The target is a DUF86 domain-containing protein from Archaea.

Target sequence: MKADRERLAKIIGDIEKYFADLEVLDLRRQDLSEKRNFYAASMLLFSLLNRMIDLGEELVFMKKLSIPDSYKMIFTLLARGKIISQSQATKLIDLVHARNLLAHEYQDFGEEEVWEILQQVVVIKEFVDSAKNIIKSHKE

Starting nanobody, numbered sequentially along the chain: QVQLVESGGGLVQAGGSLRLSCAASGSSISYLVVGWYRQAPGKQRELVAAIGLFGTTNYADSVKGRFTLSRDNAKNTVYLQMNSLKPEDTAVYYCNVRFPNRYWGQGTQVTVSS

Modelled complex:
Amino acid sequence: MKADRERLAKIIGDIEKYFADLEVLDLRRQDLSEKRNFYAASMLLFSLLNRMIDLGEELVFMKKLSIPDSYKMIFTLLARGKIISQSQATKLIDLVHARNLLAHEYQDFGEEEVWEILQQVVVIKEFVDSAKNIIKSHKE
Amino acid sequence: QVQLVESGGGLVQAGGSLRLSCAASGSSISYLVVGWYRQAPGKQRELVAAIGLFGTTNYADSVKGRFTLSRDNAKNTVYLQMNSLKPEDTAVYYCNVRFPNRYWGQGTQVTVSS
């Protein structure tokens, strides 16, 4: 119980920190042509998306939902449990796909793909807000 | 898509105060990184202050301690409170969404007279 709340707080705090770091970079599309911006953005996005998945896993556990057999199933379960909307789940599942692309070392992942992910990650803020509301309700 | 309307600019004596407002429509400001930029004649546009997705504020060194950025989610509006104004603060002030996509307001003139 204490460990669950401490783990959730750490995960949310890390998400907020990674967003703050991205905000400090203040990247435009053309800034990604510089390799240090590209790698910094890519690393921050990968870290952010992994913590998004971690938050989803902790919520599935806290709400005693089924055991997911994939990262994508986490968000399907959260939508079925009405913890997030179906629209949120669809966007978060797309970000699971983006996380898998970022994990690859192949050359066909480039500036445009990183830029597209950057445009999509704001849904994670919406997810964090949903998670905070669930945590508040669980305490009561 | 996102529209930004600035207000609150004007002429003020040095040492005075102004409050700029940036009203957003088309999206909730709780999902936007909003900033204020300014551009003085003959100078490049510079960041003055920004408020992040989770409420963290960041200020240019030249305005720290004098300017305060805040937001009111119910009114979908970001405020820049400018105190202890100096003639050097004279500029067109632009509200801007920095994230996820960039959108600019049309700007509001602030003129600080000695």

All structures and changes in binding described here are computed predictions, not measurements.

The first design combines Y31F in CDR1 with L53F in CDR2. The binder's Tyr31 rests against target Val122, Lys125 and Glu126, while its Leu53 contacts target Phe19, Val122 and Lys125 and makes a backbone hydrogen bond to Glu23. The result is a large predicted loss against the starting nanobody, which remains the reference. No reliable binding pose emerges. A ring may be too bulky at position 53, though either mutation could be responsible.

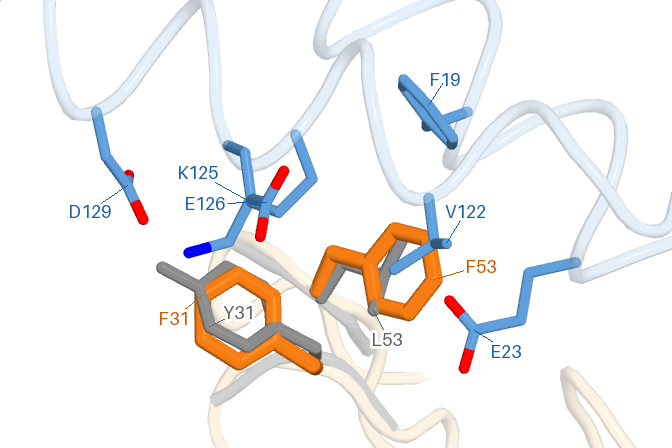
Y31F and L53F, old side chains in gray and new in orange, with target Phe19, Glu23, Val122, Lys125 and Glu126 in blue. These views use one predicted model apiece and draw its polar contacts as dashes; the description keeps to bonds found in a majority of the models.

Y31H comes with R98Y in CDR3, where the original arginine forms a salt bridge with Asp26 in a target loop. The calculation strongly disfavors the pair and cannot place the binder with confidence. Tyrosine cannot supply the positive charge that pairs with the aspartate, which may be part of the cost.

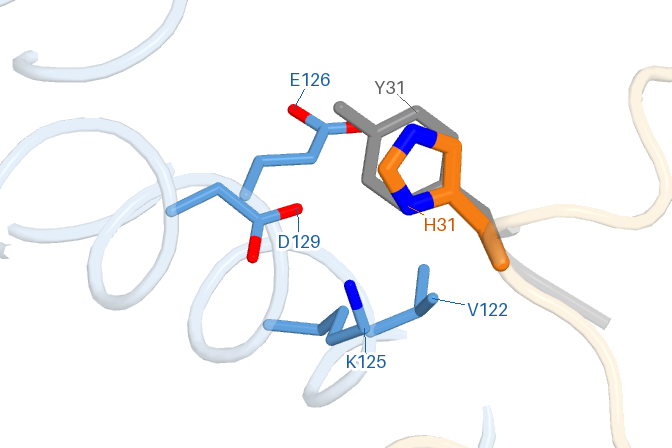
Y31H beside target Val122, Lys125 and Glu126.

Y31R and R98K replace the same tyrosine on the target helix and the same partner of target Asp26. Together they are expected to hurt badly, and the pose is again uncertain. Keeping a positive charge at position 98 is not enough here, possibly because the new Arg31 would lie near the like charge of target Lys125.

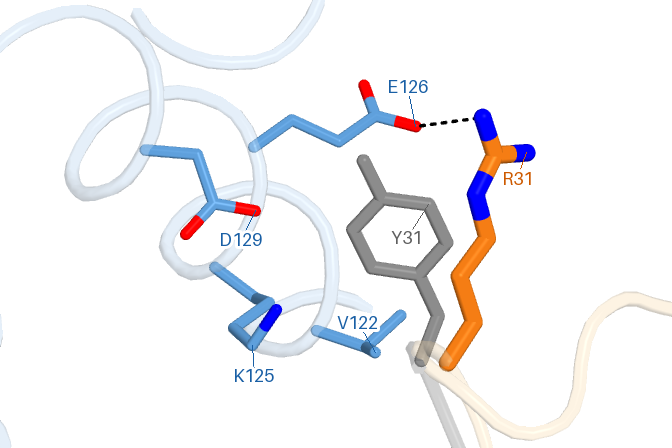
Y31R with target Val122, Lys125 and Glu126.

S28P and Y31L both fall in CDR1, where Ser28 has no lasting contact with the target and Tyr31 lies on the helix. This design gives a predicted gain and becomes the reference. Leu31 contacts target Lys125 and Glu126, binder Pro100 now meets target Val122, and binder Ser30 gives up its backbone hydrogen bond to target Lys125. The smaller leucine may let the binder settle differently, or the proline may stiffen CDR1, but their effects cannot be separated.

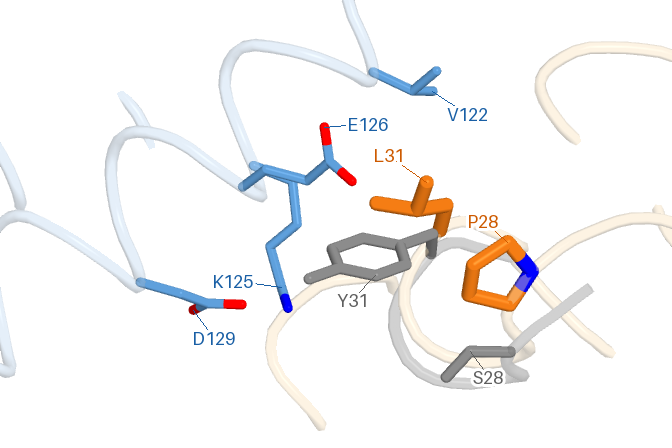
S28P and Y31L, shown with target Val122, Lys125 and Glu126.

P100Y changes a CDR3 proline that sits against target Gln119 and Val122, its backbone hydrogen bonded to the glutamine. The predicted loss is large, with no dependable pose. Proline is compact and restricts the backbone, so tyrosine may both crowd the helix and loosen the loop.

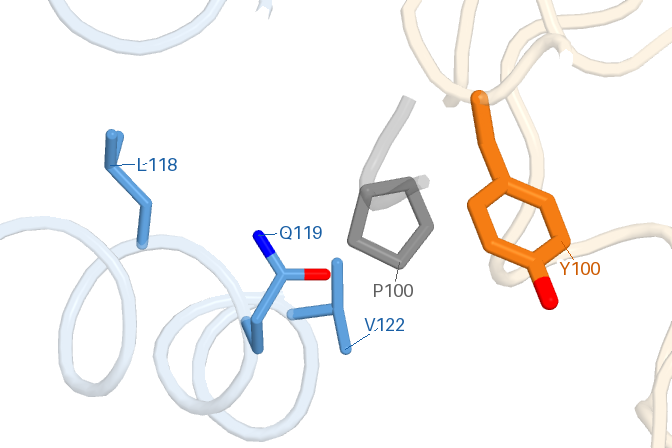
P100Y laid onto the reference pose, near target Leu118, Gln119 and Val122.

Next door, N101D puts a negative charge on a residue that only grazes target Trp115 and Gln119. Predicted binding is essentially unchanged, and the mutation is not kept. Asp101 leans on target Trp115, while binder Leu31 reaches target Val122 and binder Phe99 reaches target Leu22. These added contacts bring no evident net benefit.

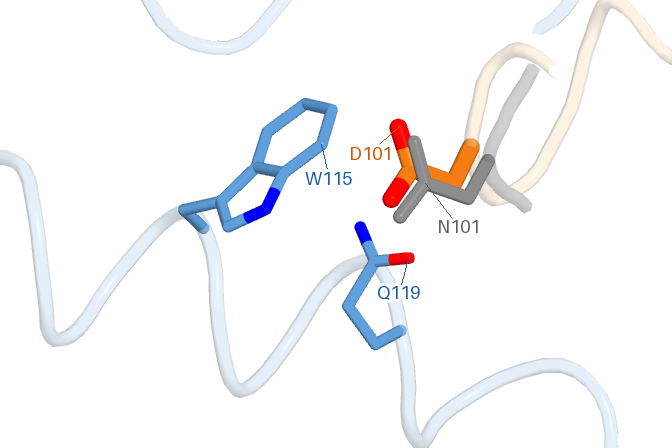
N101D next to target Trp115 and Gln119.

The next design pairs T56R in CDR2 with R102K in CDR3. Thr56 makes no consistent target contact. Arg102 forms a salt bridge with target Asp26 and a hydrogen bond to its backbone, but also lies against the positively charged target Arg28. The calculation favors this design, and both mutations enter the reference. Lys102 keeps the salt bridge and contacts both loop residues without the backbone bond, Arg56 just brushes target Ala20, and binder Phe99 gains contact with target Leu22 and Glu23. Lysine may ease the repulsion from Arg28, although Arg56 could also contribute.

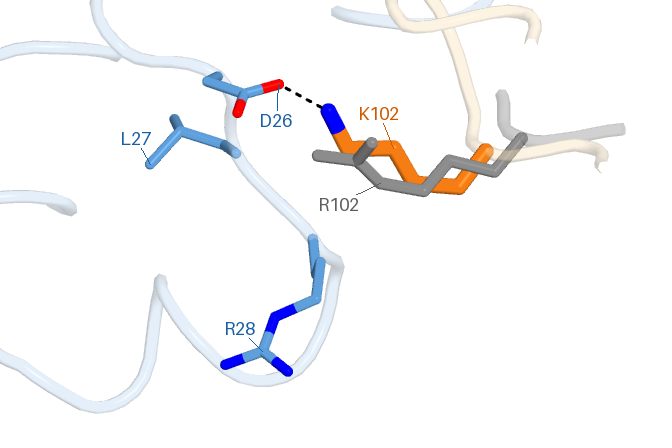
R102K at target Asp26, Leu27 and Arg28.

P100H and N101L replace the proline on target Gln119 and Val122 and the asparagine that now rests on target Trp115. They are expected to hurt considerably. No trustworthy pose is found, as with P100Y, so removing the proline is a plausible cause, while the effect of the leucine is unknown.

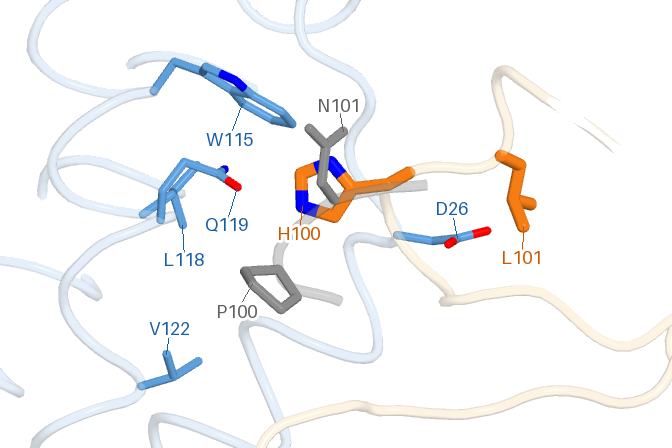
P100H and N101L superimposed on the reference pose, with target Trp115, Leu118, Gln119 and Val122.

F54L and F99Y alter the binder's interface phenylalanines. Phe54 in CDR2 lies against target Glu16, Phe19, Lys125 and Val128, and Phe99 in CDR3 against target Phe19, Leu22, Glu23 and Val122. A large predicted loss follows, and the binder has no well-defined placement. Leucine may underfill the first site, and a tyrosine hydroxyl may be costly to bury in the largely nonpolar second.

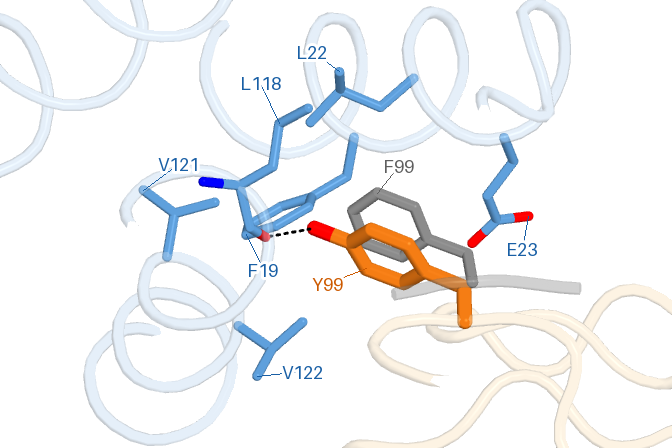
F99Y among target Phe19, Leu22, Glu23, Leu118 and Val122.

V33L and N101Q each add a carbon to a side chain, one in CDR1 touching target Glu23 and the other in CDR3 touching target Trp115. The combination is heavily disfavored by the calculation. There may be little spare room at one of these sites, but without a reliable pose the contacts cannot say which.

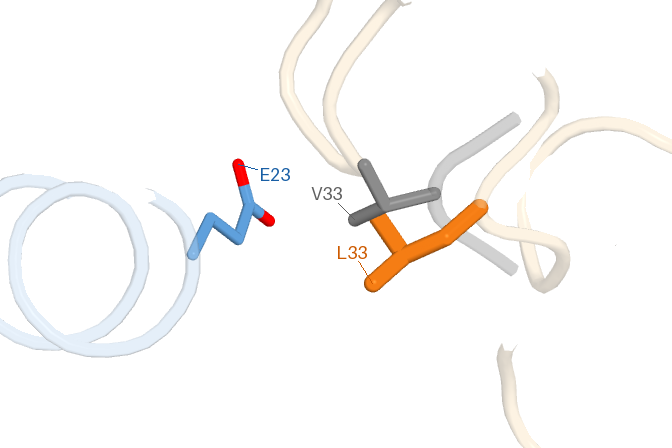
V33L beside target Glu23.

L53I alone changes the branching of the CDR2 leucine, which in this reference contacts target Phe19 and Lys125 and bonds through its backbone to Glu23. It is expected to hurt. Ile53 keeps all of those interactions, so the contacts do not explain the result. Branching nearer the backbone may simply fit less well.

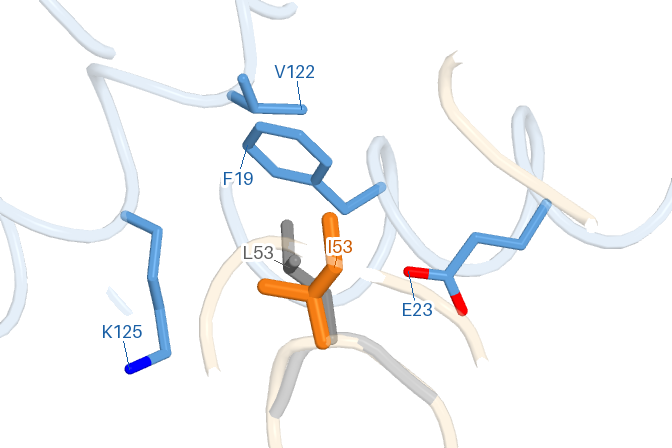
L53I with target Phe19, Glu23, Val122 and Lys125.

L53V shortens the same side chain between target Phe19 and Lys125. Here the predicted loss is large. Val53 holds on to target Phe19 and the bond to Glu23 but no longer reaches Lys125, and binder Phe99 loses its packing against target Leu22, Glu23 and Val122. Taken with L53I, this suggests that leucine's length and shape both matter, and that they may help seat CDR3 as well.

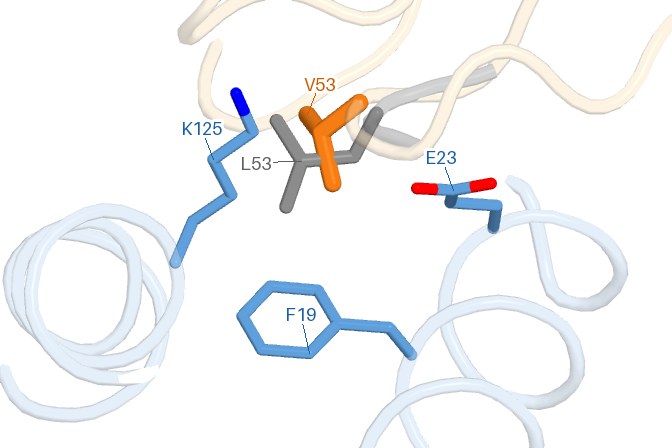
L53V with target Phe19, Glu23 and Lys125.

F54Y adds a hydroxyl to the ring lying on target Glu16, Phe19, Lys125 and Val128, while N101S shortens the residue on target Trp115. The calculation strongly disfavors this design. Tyr54 loses Val128, and Ser101 trades Trp115 for a hydrogen bond to target Gln119. Binder Phe99 also stops packing against target Glu23, as does binder Lys102 against target Asp26 and Arg28. A hydroxyl near the nonpolar valine may shift the binder, though the serine could share the blame.

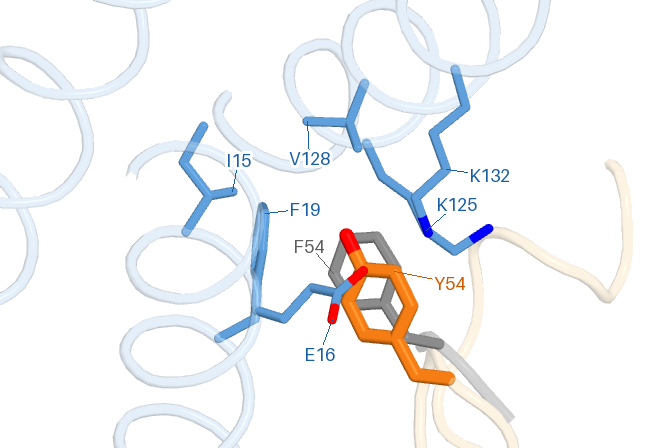
F54Y among target Glu16, Phe19, Lys125, Val128 and Lys132.

P100R puts a long, charged side chain in place of the proline that meets target Gln119 and Val122. It is expected to hurt greatly, and the modelled complex is too uncertain to read. Like tyrosine, arginine is larger than proline and lacks the backbone constraint that may shape this loop.

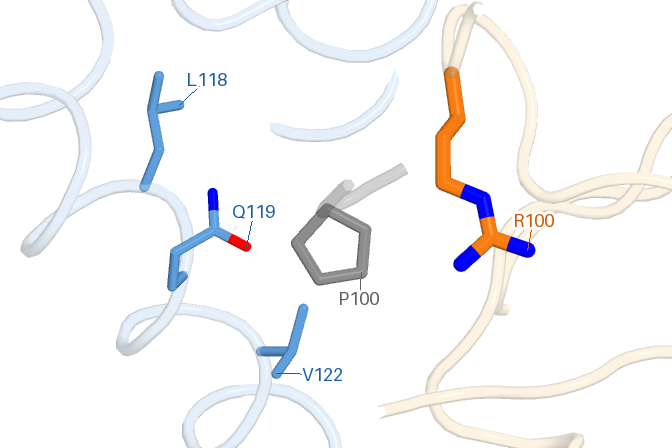
P100R overlaid on the reference pose, by target Leu118, Gln119 and Val122.

P100M offers a flexible, nonpolar side chain to the same patch of target Gln119 and Val122. It brings a large predicted loss and no credible pose. Nonpolar character is apparently insufficient, which points to proline's small size or rigidity as the useful property.

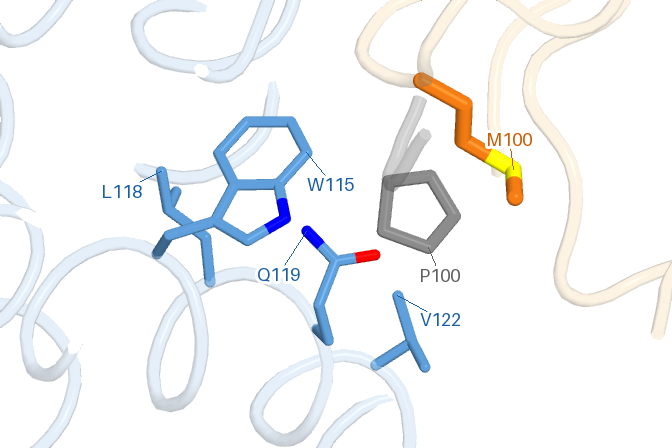
P100M placed on the reference pose, with target Trp115, Leu118, Gln119 and Val122.

R98K and F99I change neighbors in CDR3: the arginine paired with target Asp26, and the ring on target Phe19, Leu22, Glu23 and Val122. The pair is sharply disfavored by the calculation. Lys98 keeps the salt bridge, but Ile99 only skims target Glu23, Leu118 and Val122. Binder Lys102 loses its hold on Asp26, the backbone bond to target Gln119 passes from binder Pro100 to Asn101, and binder Arg56 settles on target Ala20. Isoleucine probably cannot cover the surface that the ring does, although either mutation might drive the rearrangement.

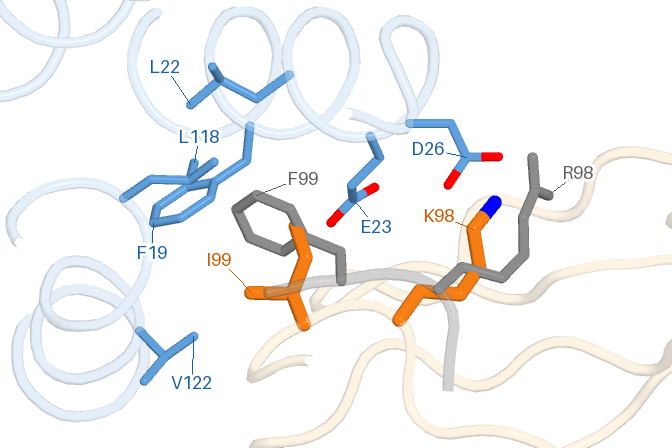
R98K and F99I with target Phe19, Leu22, Glu23, Asp26, Leu118 and Val122.

G52P replaces a CDR2 glycine that makes only glancing contact with target Glu23. The mutation is expected to help and is carried into the reference. Pro52 touches Glu23 just as lightly, while binder Phe99 now also reaches target Leu118. The benefit is probably indirect, with proline steadying the backbone just ahead of binder Leu53 and Phe54.

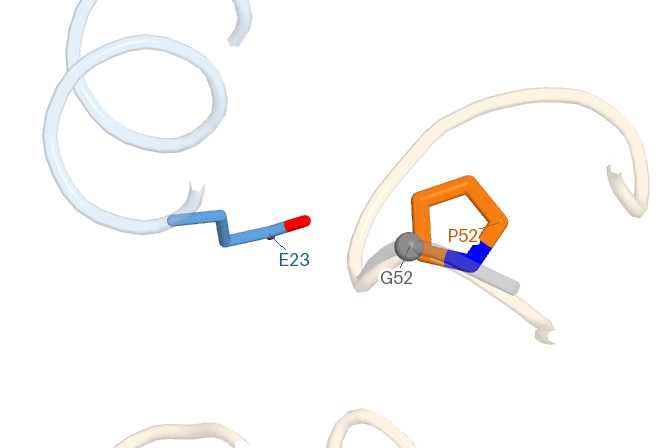
G52P near target Glu23.

P52H and F99W enlarge both the proline at the edge of target Glu23 and the ring spanning target Phe19, Leu22, Glu23, Leu118 and Val122. The outcome is a large predicted loss. His52 lies against Glu23 and hydrogen bonds to it, while Trp99 keeps most of the old contacts but exchanges packing on Leu118 for a bond to its backbone. Binder Asn101 moves from target Trp115 to a hydrogen bond with Gln119, and binder Lys102 no longer packs against target Asp26. The new hydrogen bonds may not repay the cost of extra bulk or a looser CDR2.

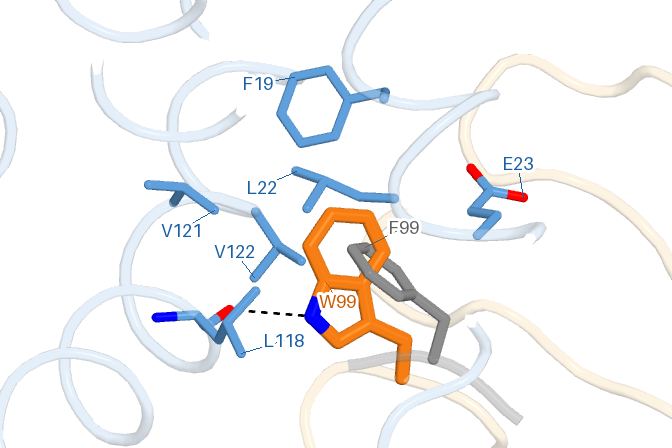
F99W among target Phe19, Leu22, Glu23, Leu118 and Val122.

The best design overall carries S28P, Y31L, G52P, T56R and R102K. It shows a large predicted gain over the starting nanobody, and its interface is modelled with confidence.

Final sequence: QVQLVESGGGLVQAGGSLRLSCAASGSPISLLVVGWYRQAPGKQRELVAAIPLFGRTNYADSVKGRFTLSRDNAKNTVYLQMNSLKPEDTAVYYCNVRFPNKYWGQGTQVTVSS

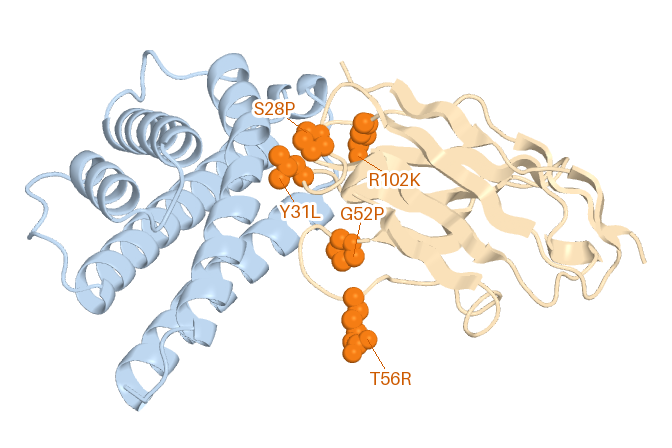
The whole final complex, with the target in pale blue, the binder in pale orange and the side chains that differ from the start as orange spheres.

Against this target, the predictions favor closely fitted nonpolar side chains on the helical surface around target Phe19, Val122 and Lys125. The binder's core is leucine at 53, phenylalanine at 54 and 99, and proline at 100, with backbone hydrogen bonds from positions 53 and 100 to target Glu23 and Gln119. Binder Leu31, Val33 and Asn101 add packing around it, and aspartate is tolerated at 101. Target Asp26 is met by positive charges, with arginine at binder position 98 and lysine at 102 the preferred combination among those tried. Proline is favored at binder position 52 despite little direct contact, whereas Pro28 with Leu31, and Arg56 with Lys102, are supported only as pairs.

The predictions argue against replacing binder Pro100 or putting isoleucine or valine at 53. They also disfavor every design that alters binder Val33, Phe54, Arg98 or Phe99, although none of these is mutated alone. Overall, they favor preserving the shape of the core and adjusting the loop residues around it over adding bulk or polar groups within it.